# Mutating an antibody against a Mg chelatase-related protein

The target is the Mg chelatase-related protein C-terminal domain-containing protein from Actinobacteria bacterium BACL15 MAG-120619-bin91.

Target sequence: MDRIDLRVQVEPVGRVDMARNELGESSQVIRERVIAARQVAEKRFAGMGWSLNSQIPARALRSTFQPERGAMNFLHDELDREHITARGLHKIIRTSWSFADLHGHSVPTMQDVQDAHAMRGKVEA

Starting antibody Fv, with heavy (HC) and light (LC) chains each numbered sequentially: VH: QVQLVQSGAEVKKPGASVKVSCKASGYTFSKYAHTWVRQAPGQGLEWMGWISAHLDFFNYAQRLQGRVTMTTDTSTSTAYMELRSLRSDDTAVYYCARQAYDRDNYYVSYFDPWGQGTLVTVSS VL: DIQMTQSPSSLSASVGDRVTITCRASQSIRISLNWYQQKPGKAPKLLISAASTLQSGVPSRFSGSGSGTDFTLTISSLQPDDFATYYCQQSLRTTDTFGQGTKLEIK

A model of the two together, with the target as the first chain:
């Protein structure tokens, strides 16, 4: 209940950054970091027909836009244990790209995926 | 008995395609990725790519992009690798292997077991 | 992609010898490294996973060590059954790469 009630279906970089901001940084610092992360994503998606991490098509998540190996193994294990659904898996991967962009990672790491997993919680059965 | 059994040897002409099958038994096929590795005569192992049956996650070696397609059929527990536009330097033994990971260490994946290999000969 | 370089490319040794094969990654792969043995006409066989975890049924004379970029496979006392080609393989990223192999021959 608590996670579903507090979650938004679309998770733009700004919302991920705010949820992650445990230190209470100023609005200007948050804004500058979000702008930088969005610029990274825009450059990454140049010529692909989408511009936001939330818009990455499922087919691309399955190939080009996978997290690192260990993070994918973790997610597949969570799916196998029925802790997440296939739809939840795709959403976690999309959100993990936003954490990666904020952290300056070229591909989502285990930490980025675990942060995305914790933020989202179980969405479907 | 965990095992992988591959289809038989094939002889092909340049420009043709080949599709090798790899049938799994003794484990839940859909819980694992399957990798394809080839070995030209007298050469080392060359990773070709992998595919997961779960949601058709995959990755192919960059050199083979556009020429290779990997698929699975969970109803028959079979992985497939198709290589198109064959050239003579595609002559090799093609192996499939189960790709497993360690729950105590998720960033370790390894290939076990392996299929027996399928010789594909490409000659004019 | 992560490049894996094995050393030596080939090696001649006698039964009873201690044999060491090394593998170097072009960037850190933590402990995400596996060792395989392959005999002529046979599929590769997994010996060691996660740099040092010996697989079931593999003789204890085989051992692995290392982390980061430098890894070692050791055979403490070579037996006739150990003459084969050995490959390291990284598993950190979504691609997998093998070293070029080390052929171990009888002297």
């Amino acid at each position: 209940m608590d996670r579903i009630d507090l979650r938004v279906q679309v998770e733009p970089v700004g919302r991920v950054d705010m949820a992650r901001n445990e230190l209470g940084e100023s609005s200007q610092v948050i804004r500058e970091r979000v702008i930088a992360a969005r610029q990274v994503a825009e450059k990454r998606f140049a010529g692909m027909g989408w511009s936001l991490n939330s818009q990455i098509p499922a087919r691309a998540l399955r190939s080009t836009f996978q997290p690192e190996r260990g993070a994918m193994n973790f997610l597949h294990d969570e799916l196998d244990r029925e802790h997440i659904t296939a739809r939840g898996l795709h959403k976690i991967i999309r959100t993990s790209w936003s954490f990666a962009d904020l952290h300056g990672h070229s591909v989502p790491t285990m930490q980025d995926v675990q942060d995305a997993h914790a933020m989202r919680g179980k969405v479907e059965a | 008995q965990v095992q992988l059994v591959q289809s038989g040897a094939e002889v092909k002409k340049p420009g043709a395609s080949v599709k090798v099958s790899c049938k799994a038994s003794g484990y839940t096929f859909s819980k694992y990725a399957h990798t394809w590795v080839r070995q030209a005569p007298g050469q080392g192992l060359e990773w070709m790519g992998w595919i997961s049956a779960h949601l058709d996650f995959f990755n192919y070696a960059q050199r083979l992009q556009g020429r290779v397609t990997m698929t699975t059929d969970t109803s028959t527990s079979t992985a497939y690798m198709e290589l198109r536009s064959l050239r003579s330097d595609d002559t090799a033994v093609y192996y499939c292997a189960r790709q497993a990971y360690d729950r105590d260490n998720y960033y370790v994946s390894y290939f076990d077991p392996w299929g027996q290999g399928t010789l594909v000969t490409v000659s004019s | 992609d992560i490049q894996m370089t094995q050393s030596p490319s080939s090696l001649s040794a006698s039964v009873g010898d201690r044999v060491t094969i090394t593998c170097r990654a072009s960037q850190s792969i933590r402990i995400s490294l596996n060792w395989y043995q392959q005999k002529p006409g046979k599929a590769p066989k997994l010996l060691i996973s996660a740099a040092s975890t010996l697989q079931s049924g593999v003789p204890s004379r085989f051992s692995g060590s290392g982390s980061g970029t430098d890894f070692t496979l050791t055979i403490s006392s070579l037996q006739p059954d150990d003459f084969a080609t050995y490959y390291c393989q990284q598993s950190l990223r979504t691609t997998d790469t093998f070293g070029q192999g080390t052929k171990l021959e009888i002297k």

All structures and binding effects here are computed predictions, not measurements.

## Trial 1

What happens with HC F58Y in CDR-H2, plus LC T94E and T95I in CDR-L3? Predicted binding is essentially unchanged. Tyrosine keeps phenylalanine's packing on target S63 and its backbone hydrogen bonds to R62 and Q66, which need no particular side chain. LC E94 loses the backbone bond to target R69, and LC 95 gives up a marginal contact.

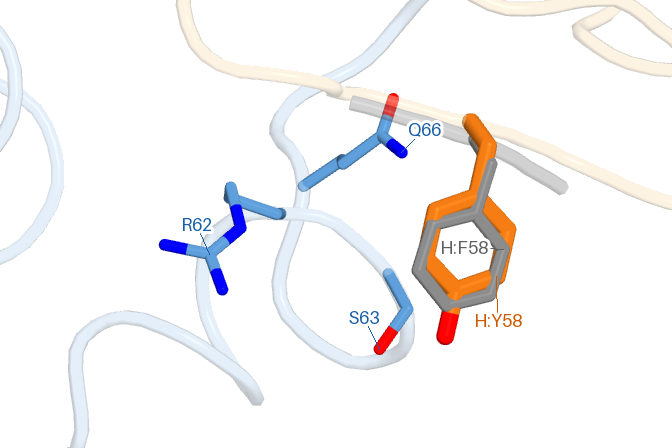
HC F58Y beside target R62, S63 and Q66, with the old side chain gray, the new one orange and target residues blue. Throughout, dashed lines are the polar contacts of just the one model drawn; the description keeps to bonds found in a majority of the models.

## Trial 2

How does the design fare with HC Y101Q in CDR-H3 and LC L92D in CDR-L3? Predicted binding is greatly reduced, and no reliable pose emerges. HC Y101 rested on target N73 and D77, while LC L92 made a backbone bond to R69. Losing the ring or placing an acid near target E68 could each be responsible.

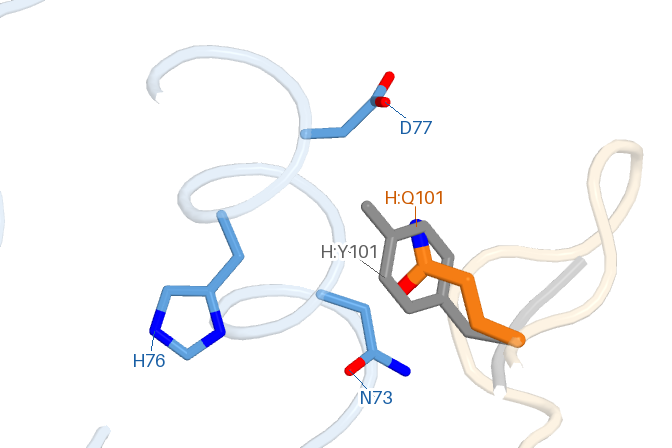
HC Y101Q with target N73, H76 and D77.

## Trial 3

What does HC L55T do in CDR-H2? It greatly improves predicted binding and becomes the baseline. Leucine lay against target L79, A86 and L89, with a backbone bond to R62. Threonine instead packs against and hydrogen-bonds to H76.

Elsewhere, HC F57 reaches target H90, HC Q99 bonds to R69 and HC Y107 to N73, while HC R103 loses its salt bridge to D80 and HC Y106 leaves G70. The smaller, polar residue may let the loops settle differently.

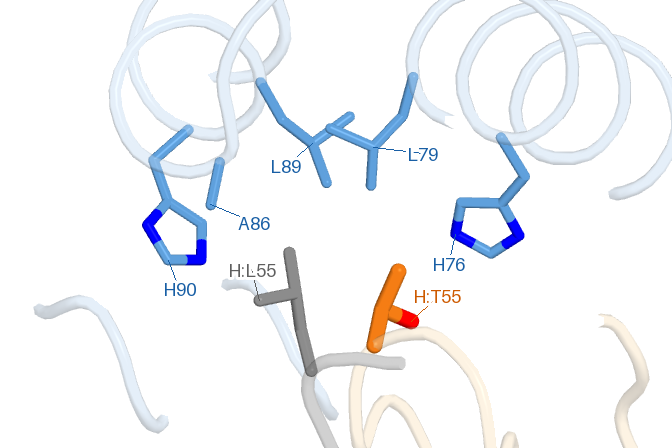
HC L55T with target H76, L79, A86, L89 and H90.

## Trial 4

What follows from HC D56W, F57W and Y106L together? The result is a large reduction in predicted binding, with a shifted pose. HC 56 stays peripheral, and HC L106 gains contact with target N73 and F74. HC W57 keeps target R62, M72 and L89 but loses Q66, H90 and I93. Tryptophan may be too bulky there, though this trial cannot isolate it.

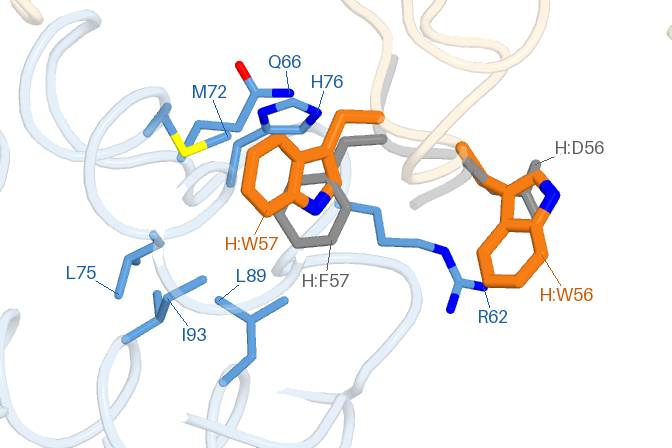
HC F57W and D56W with target R62, Q66, M72, L75, H76, L89 and I93.

## Trial 5

What about HC F57E alone? Predicted binding is sharply reduced, leaving no dependable pose. This CDR-H2 phenylalanine sits among target M72, L89 and I93, a largely hydrophobic patch where burying a charge is probably costly.

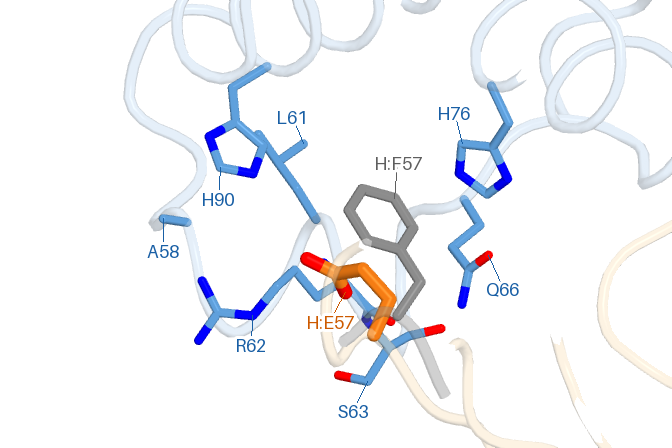
HC F57E laid onto the baseline pose, with target A58, L61, R62, S63, Q66, H76 and H90.

## Trial 6

How do HC T55Q and S109N compare with the baseline? They reduce predicted binding. Glutamine loses threonine's hold on target H76, perhaps because it is longer and more flexible. In CDR-H3, asparagine keeps serine's hydrogen bond to target N73 but not its packing on R69. Either loss could matter.

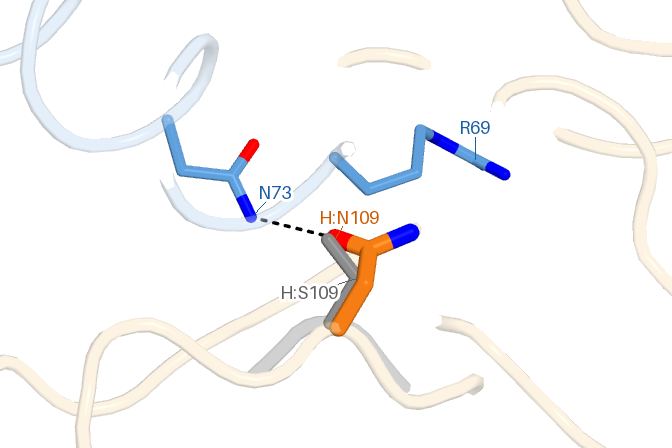
HC S109N with target R69 and N73.

## Trial 7

What does HC F57P bring? Predicted binding is greatly reduced, and the antibody cannot be placed with confidence. Proline is nonpolar, but it probably cannot fill the ring's space against target M72, L89 and I93, and it may distort the loop.

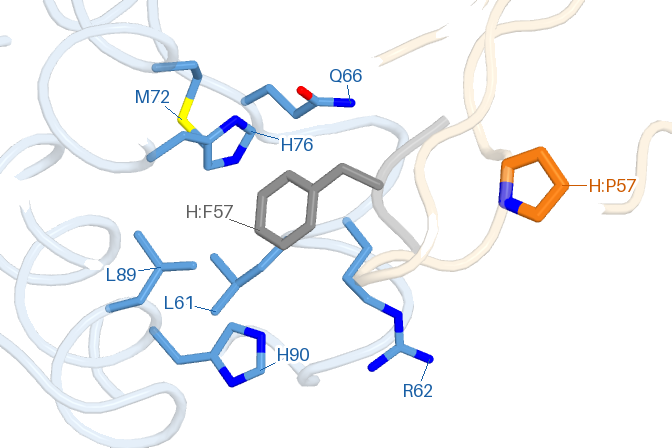
HC F57P laid onto the baseline pose, with target L61, R62, Q66, M72, H76, L89 and H90.

## Trial 8

What is the effect of HC Y106F in CDR-H3? Predicted binding stays about level. Both rings only graze target G70 and M110, so the hydroxyl appears dispensable in this pose.

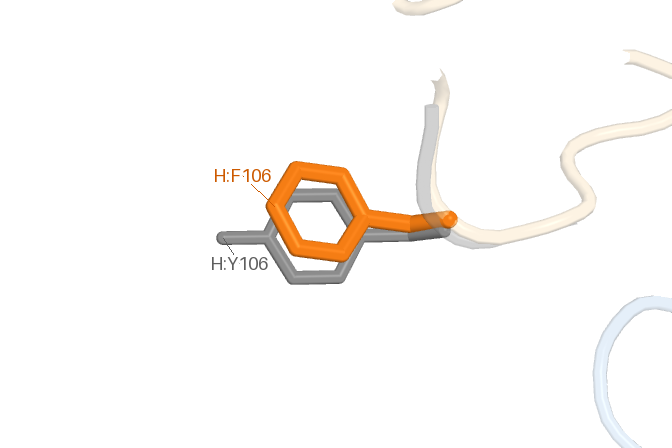
HC Y106F, with no target residue near enough to draw.

## Trial 9

What comes of combining HC Y106M, HC S109G and LC T95S? Predicted binding is improved, and all three enter the baseline. HC M106 remains marginal, HC G109 gives up the hydrogen bond to target N73 and the packing on R69, and LC S95 has no steady contact. LC T94 now packs on target R69, while LC R93 loses its backbone bond there. These contacts do not clearly explain the gain.

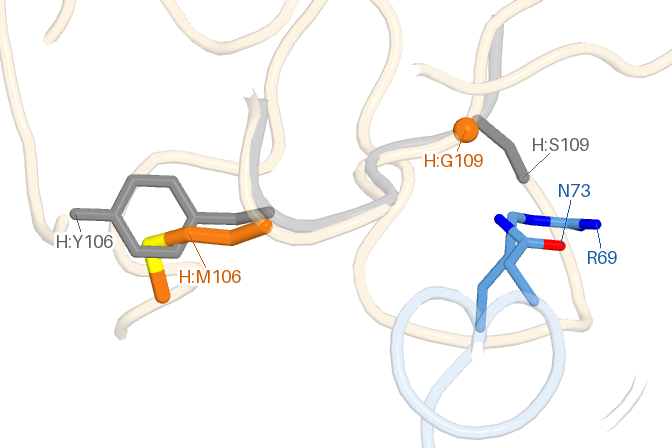
HC S109G and Y106M with target R69 and N73.

## Trial 10

What does HC F58Y do by itself? It leaves predicted binding about the same. Packing on target S63 and the backbone bonds to R62 and Q66 persist, so either ring seems to serve.

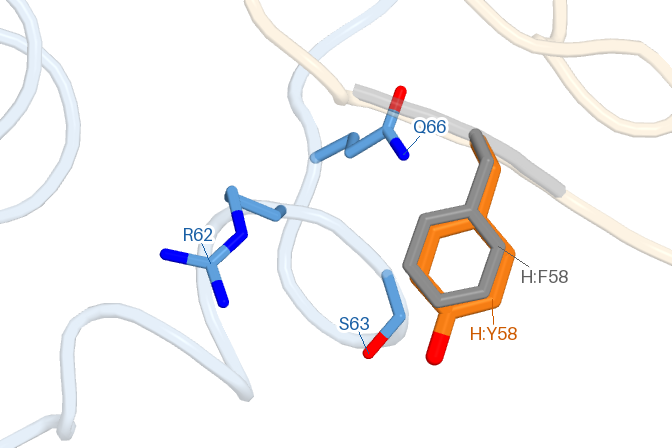
HC F58Y with target R62, S63 and Q66.

## Trial 11

Where do HC N59D, R103H and G109S lead? Predicted binding is much reduced, with no trustworthy pose. HC R103 formed a salt bridge with target D77, despite the like charge of nearby R81, and mostly neutral histidine would replace it poorly. HC N59 only brushed target Q66, and earlier baselines tolerated HC S109. That makes the arginine's loss a plausible but unproven cause.

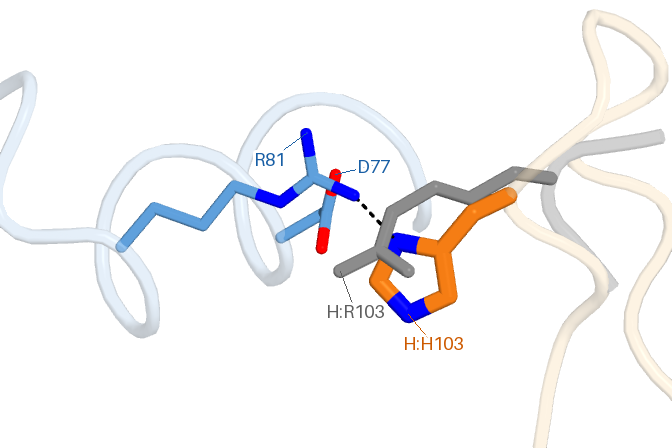
HC R103H with target D77 and R81.

## Trial 12

What happens with HC D56T, HC F57A and LC D96E? A large reduction in predicted binding follows, and the pose is uncertain. HC D56 was peripheral, but alanine removes the HC F57 ring from its hydrophobic patch. Lengthening LC D96 could also disturb its salt bridge with target R69.

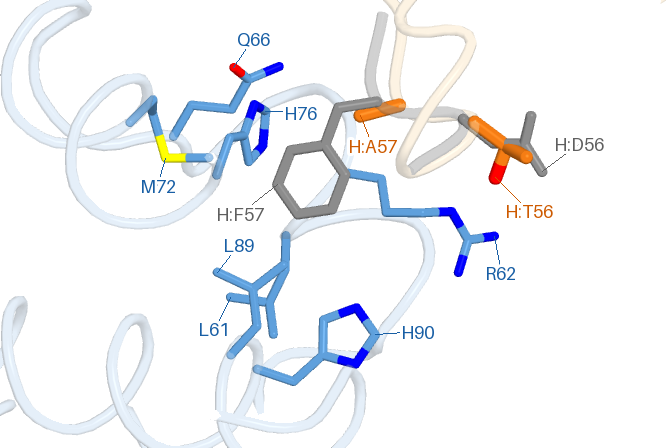
HC F57A and D56T laid onto the baseline pose, with target L61, R62, Q66, M72, H76, L89 and H90.

## Trial 13

How does LC R93P play out in CDR-L3? Predicted binding is strongly reduced, and no convincing pose is found. The arginine's packing on target V107 seems too modest to explain this. Proline may instead bend the backbone between LC L92 and T94, both of which engage target R69.

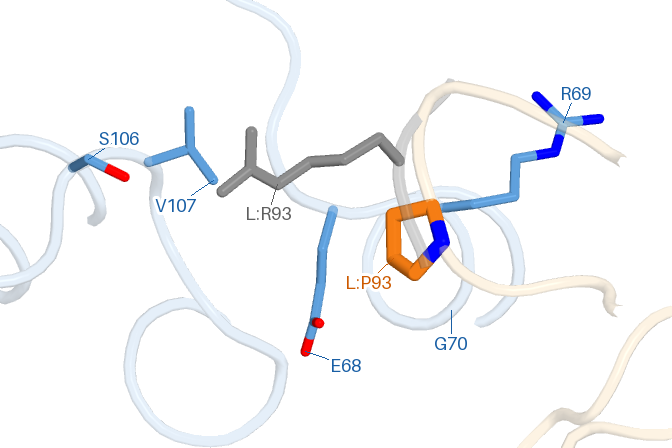
LC R93P with target E68, R69, G70, S106 and V107.

## Trial 14

What do HC H54F and M106Y do together? They improve predicted binding, and both are carried forward. In CDR-H2, phenylalanine keeps histidine's packing on target L79 and D80 and adds H76, which also gains hydrogen bonds from HC K31 and Y101. HC 106 remains marginal. The more hydrophobic ring at HC 54 is the likelier contributor, although it is not tested alone.

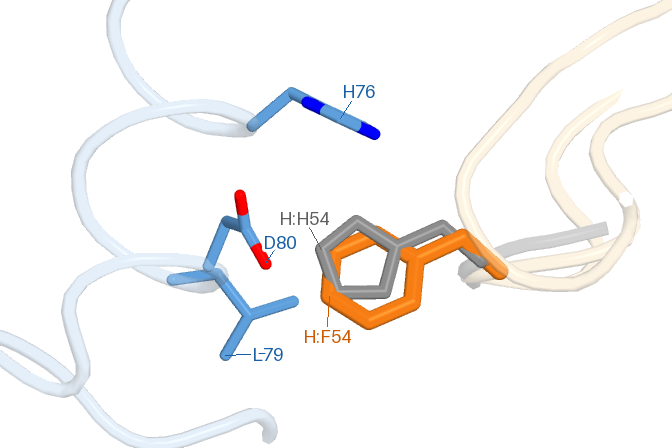
HC H54F with target H76, L79 and D80.

## Trial 15

What about LC T94D? Predicted binding is greatly reduced, without a reliable pose. Threonine packed on target Q66 and R69 and made a backbone bond to R69. Charge alone is an unlikely explanation, since glutamate was tolerated alongside other mutations in trial 1. Aspartate's shorter reach may hold its charge too close to the packed surface.

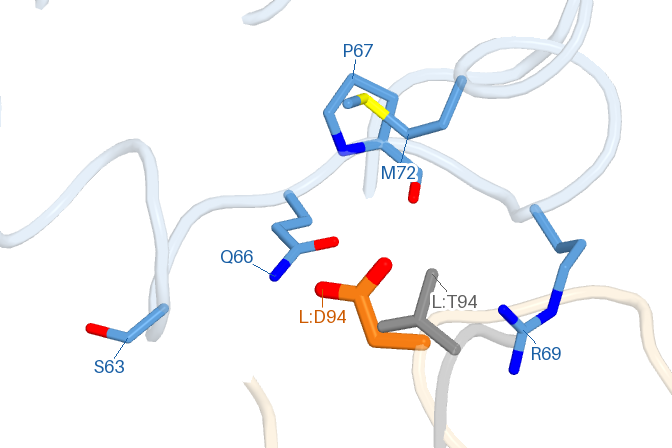
LC T94D laid onto the baseline pose, with target S63, Q66, P67, R69 and M72.

## Trial 16

What does LC R30K change in CDR-L1? Predicted binding is effectively unchanged. Lysine preserves the salt bridge with target E68, suggesting that either positive side chain will do.

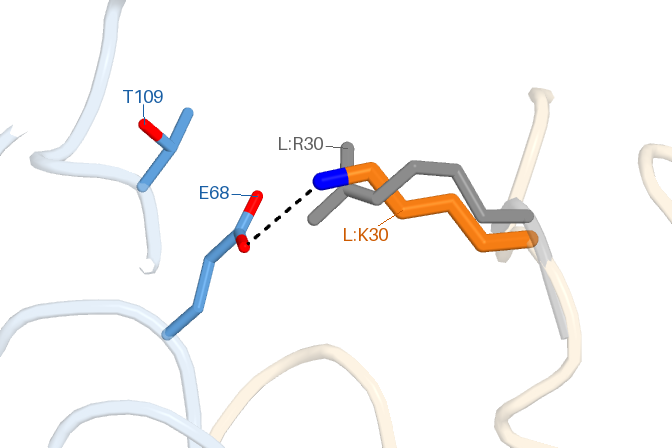
LC R30K with target E68 and T109.

## Trial 17

How does HC Y107D fare in CDR-H3? Predicted binding holds roughly steady, so the baseline stands. Tyrosine packed on target G70, N73, F74, D77 and M110 and hydrogen-bonded to N73 and D77, whereas aspartate hardly reaches the target. Compensation may explain this: HC T55 packs on target L89, HC Y106 on G70, and HC R103 regains its salt bridge to D80.

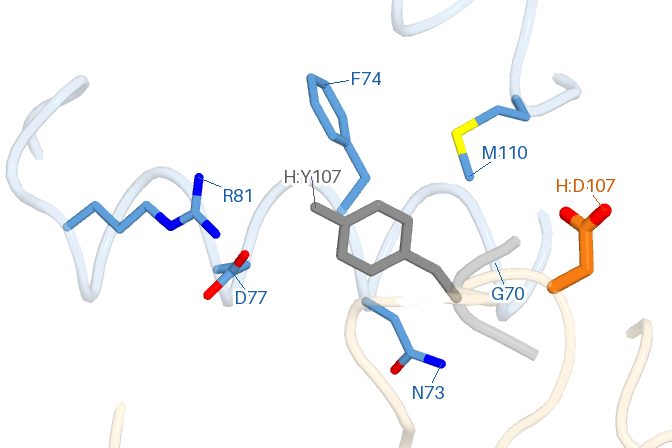
HC Y107D with target G70, N73, F74, D77, R81 and M110.

## What this target wants from a binder

The best design comes from trial 14 and carries HC H54F, L55T and S109G with LC T95S. Its modelled interface is confident, and its predicted binding is greatly improved over the start.

Final sequence: VH: QVQLVQSGAEVKKPGASVKVSCKASGYTFSKYAHTWVRQAPGQGLEWMGWISAFTDFFNYAQRLQGRVTMTTDTSTSTAYMELRSLRSDDTAVYYCARQAYDRDNYYVGYFDPWGQGTLVTVSS VL: DIQMTQSPSSLSASVGDRVTITCRASQSIRISLNWYQQKPGKAPKLLISAASTLQSGVPSRFSGSGSGTDFTLTISSLQPDDFATYYCQQSLRTSDTFGQGTKLEIK

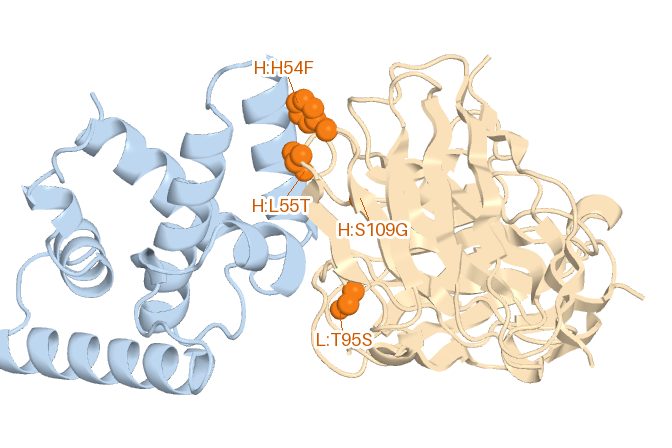
The final complex, with the target pale blue, the binder pale orange and side chains that differ from the start as orange spheres.

In CDR-H2, the predictions favor phenylalanine at HC 57, against target M72, L89 and I93; every trial replacing it fares far worse. They favor threonine over leucine at HC 55, although its direct contact with H76 is not prominent in the final model. Phenylalanine probably suits HC 54, beside target H76 and L79, and HC 58 accepts phenylalanine or tyrosine.

Around the target's charged residues, the models favor complementary partners: HC K31 for D80, HC R103 for D77, arginine or lysine at LC 30 for E68, and LC D96 for R69. HC Y101 also looks worth keeping against target N73, H76 and D77, though it is never mutated alone. HC 106 and 107 appear more forgiving, despite the latter's broad contact.

The predictions argue against glutamate or proline at HC 57, and against proline at LC 93 or aspartate at LC 94, where the CDR-L3 backbone holds target R69.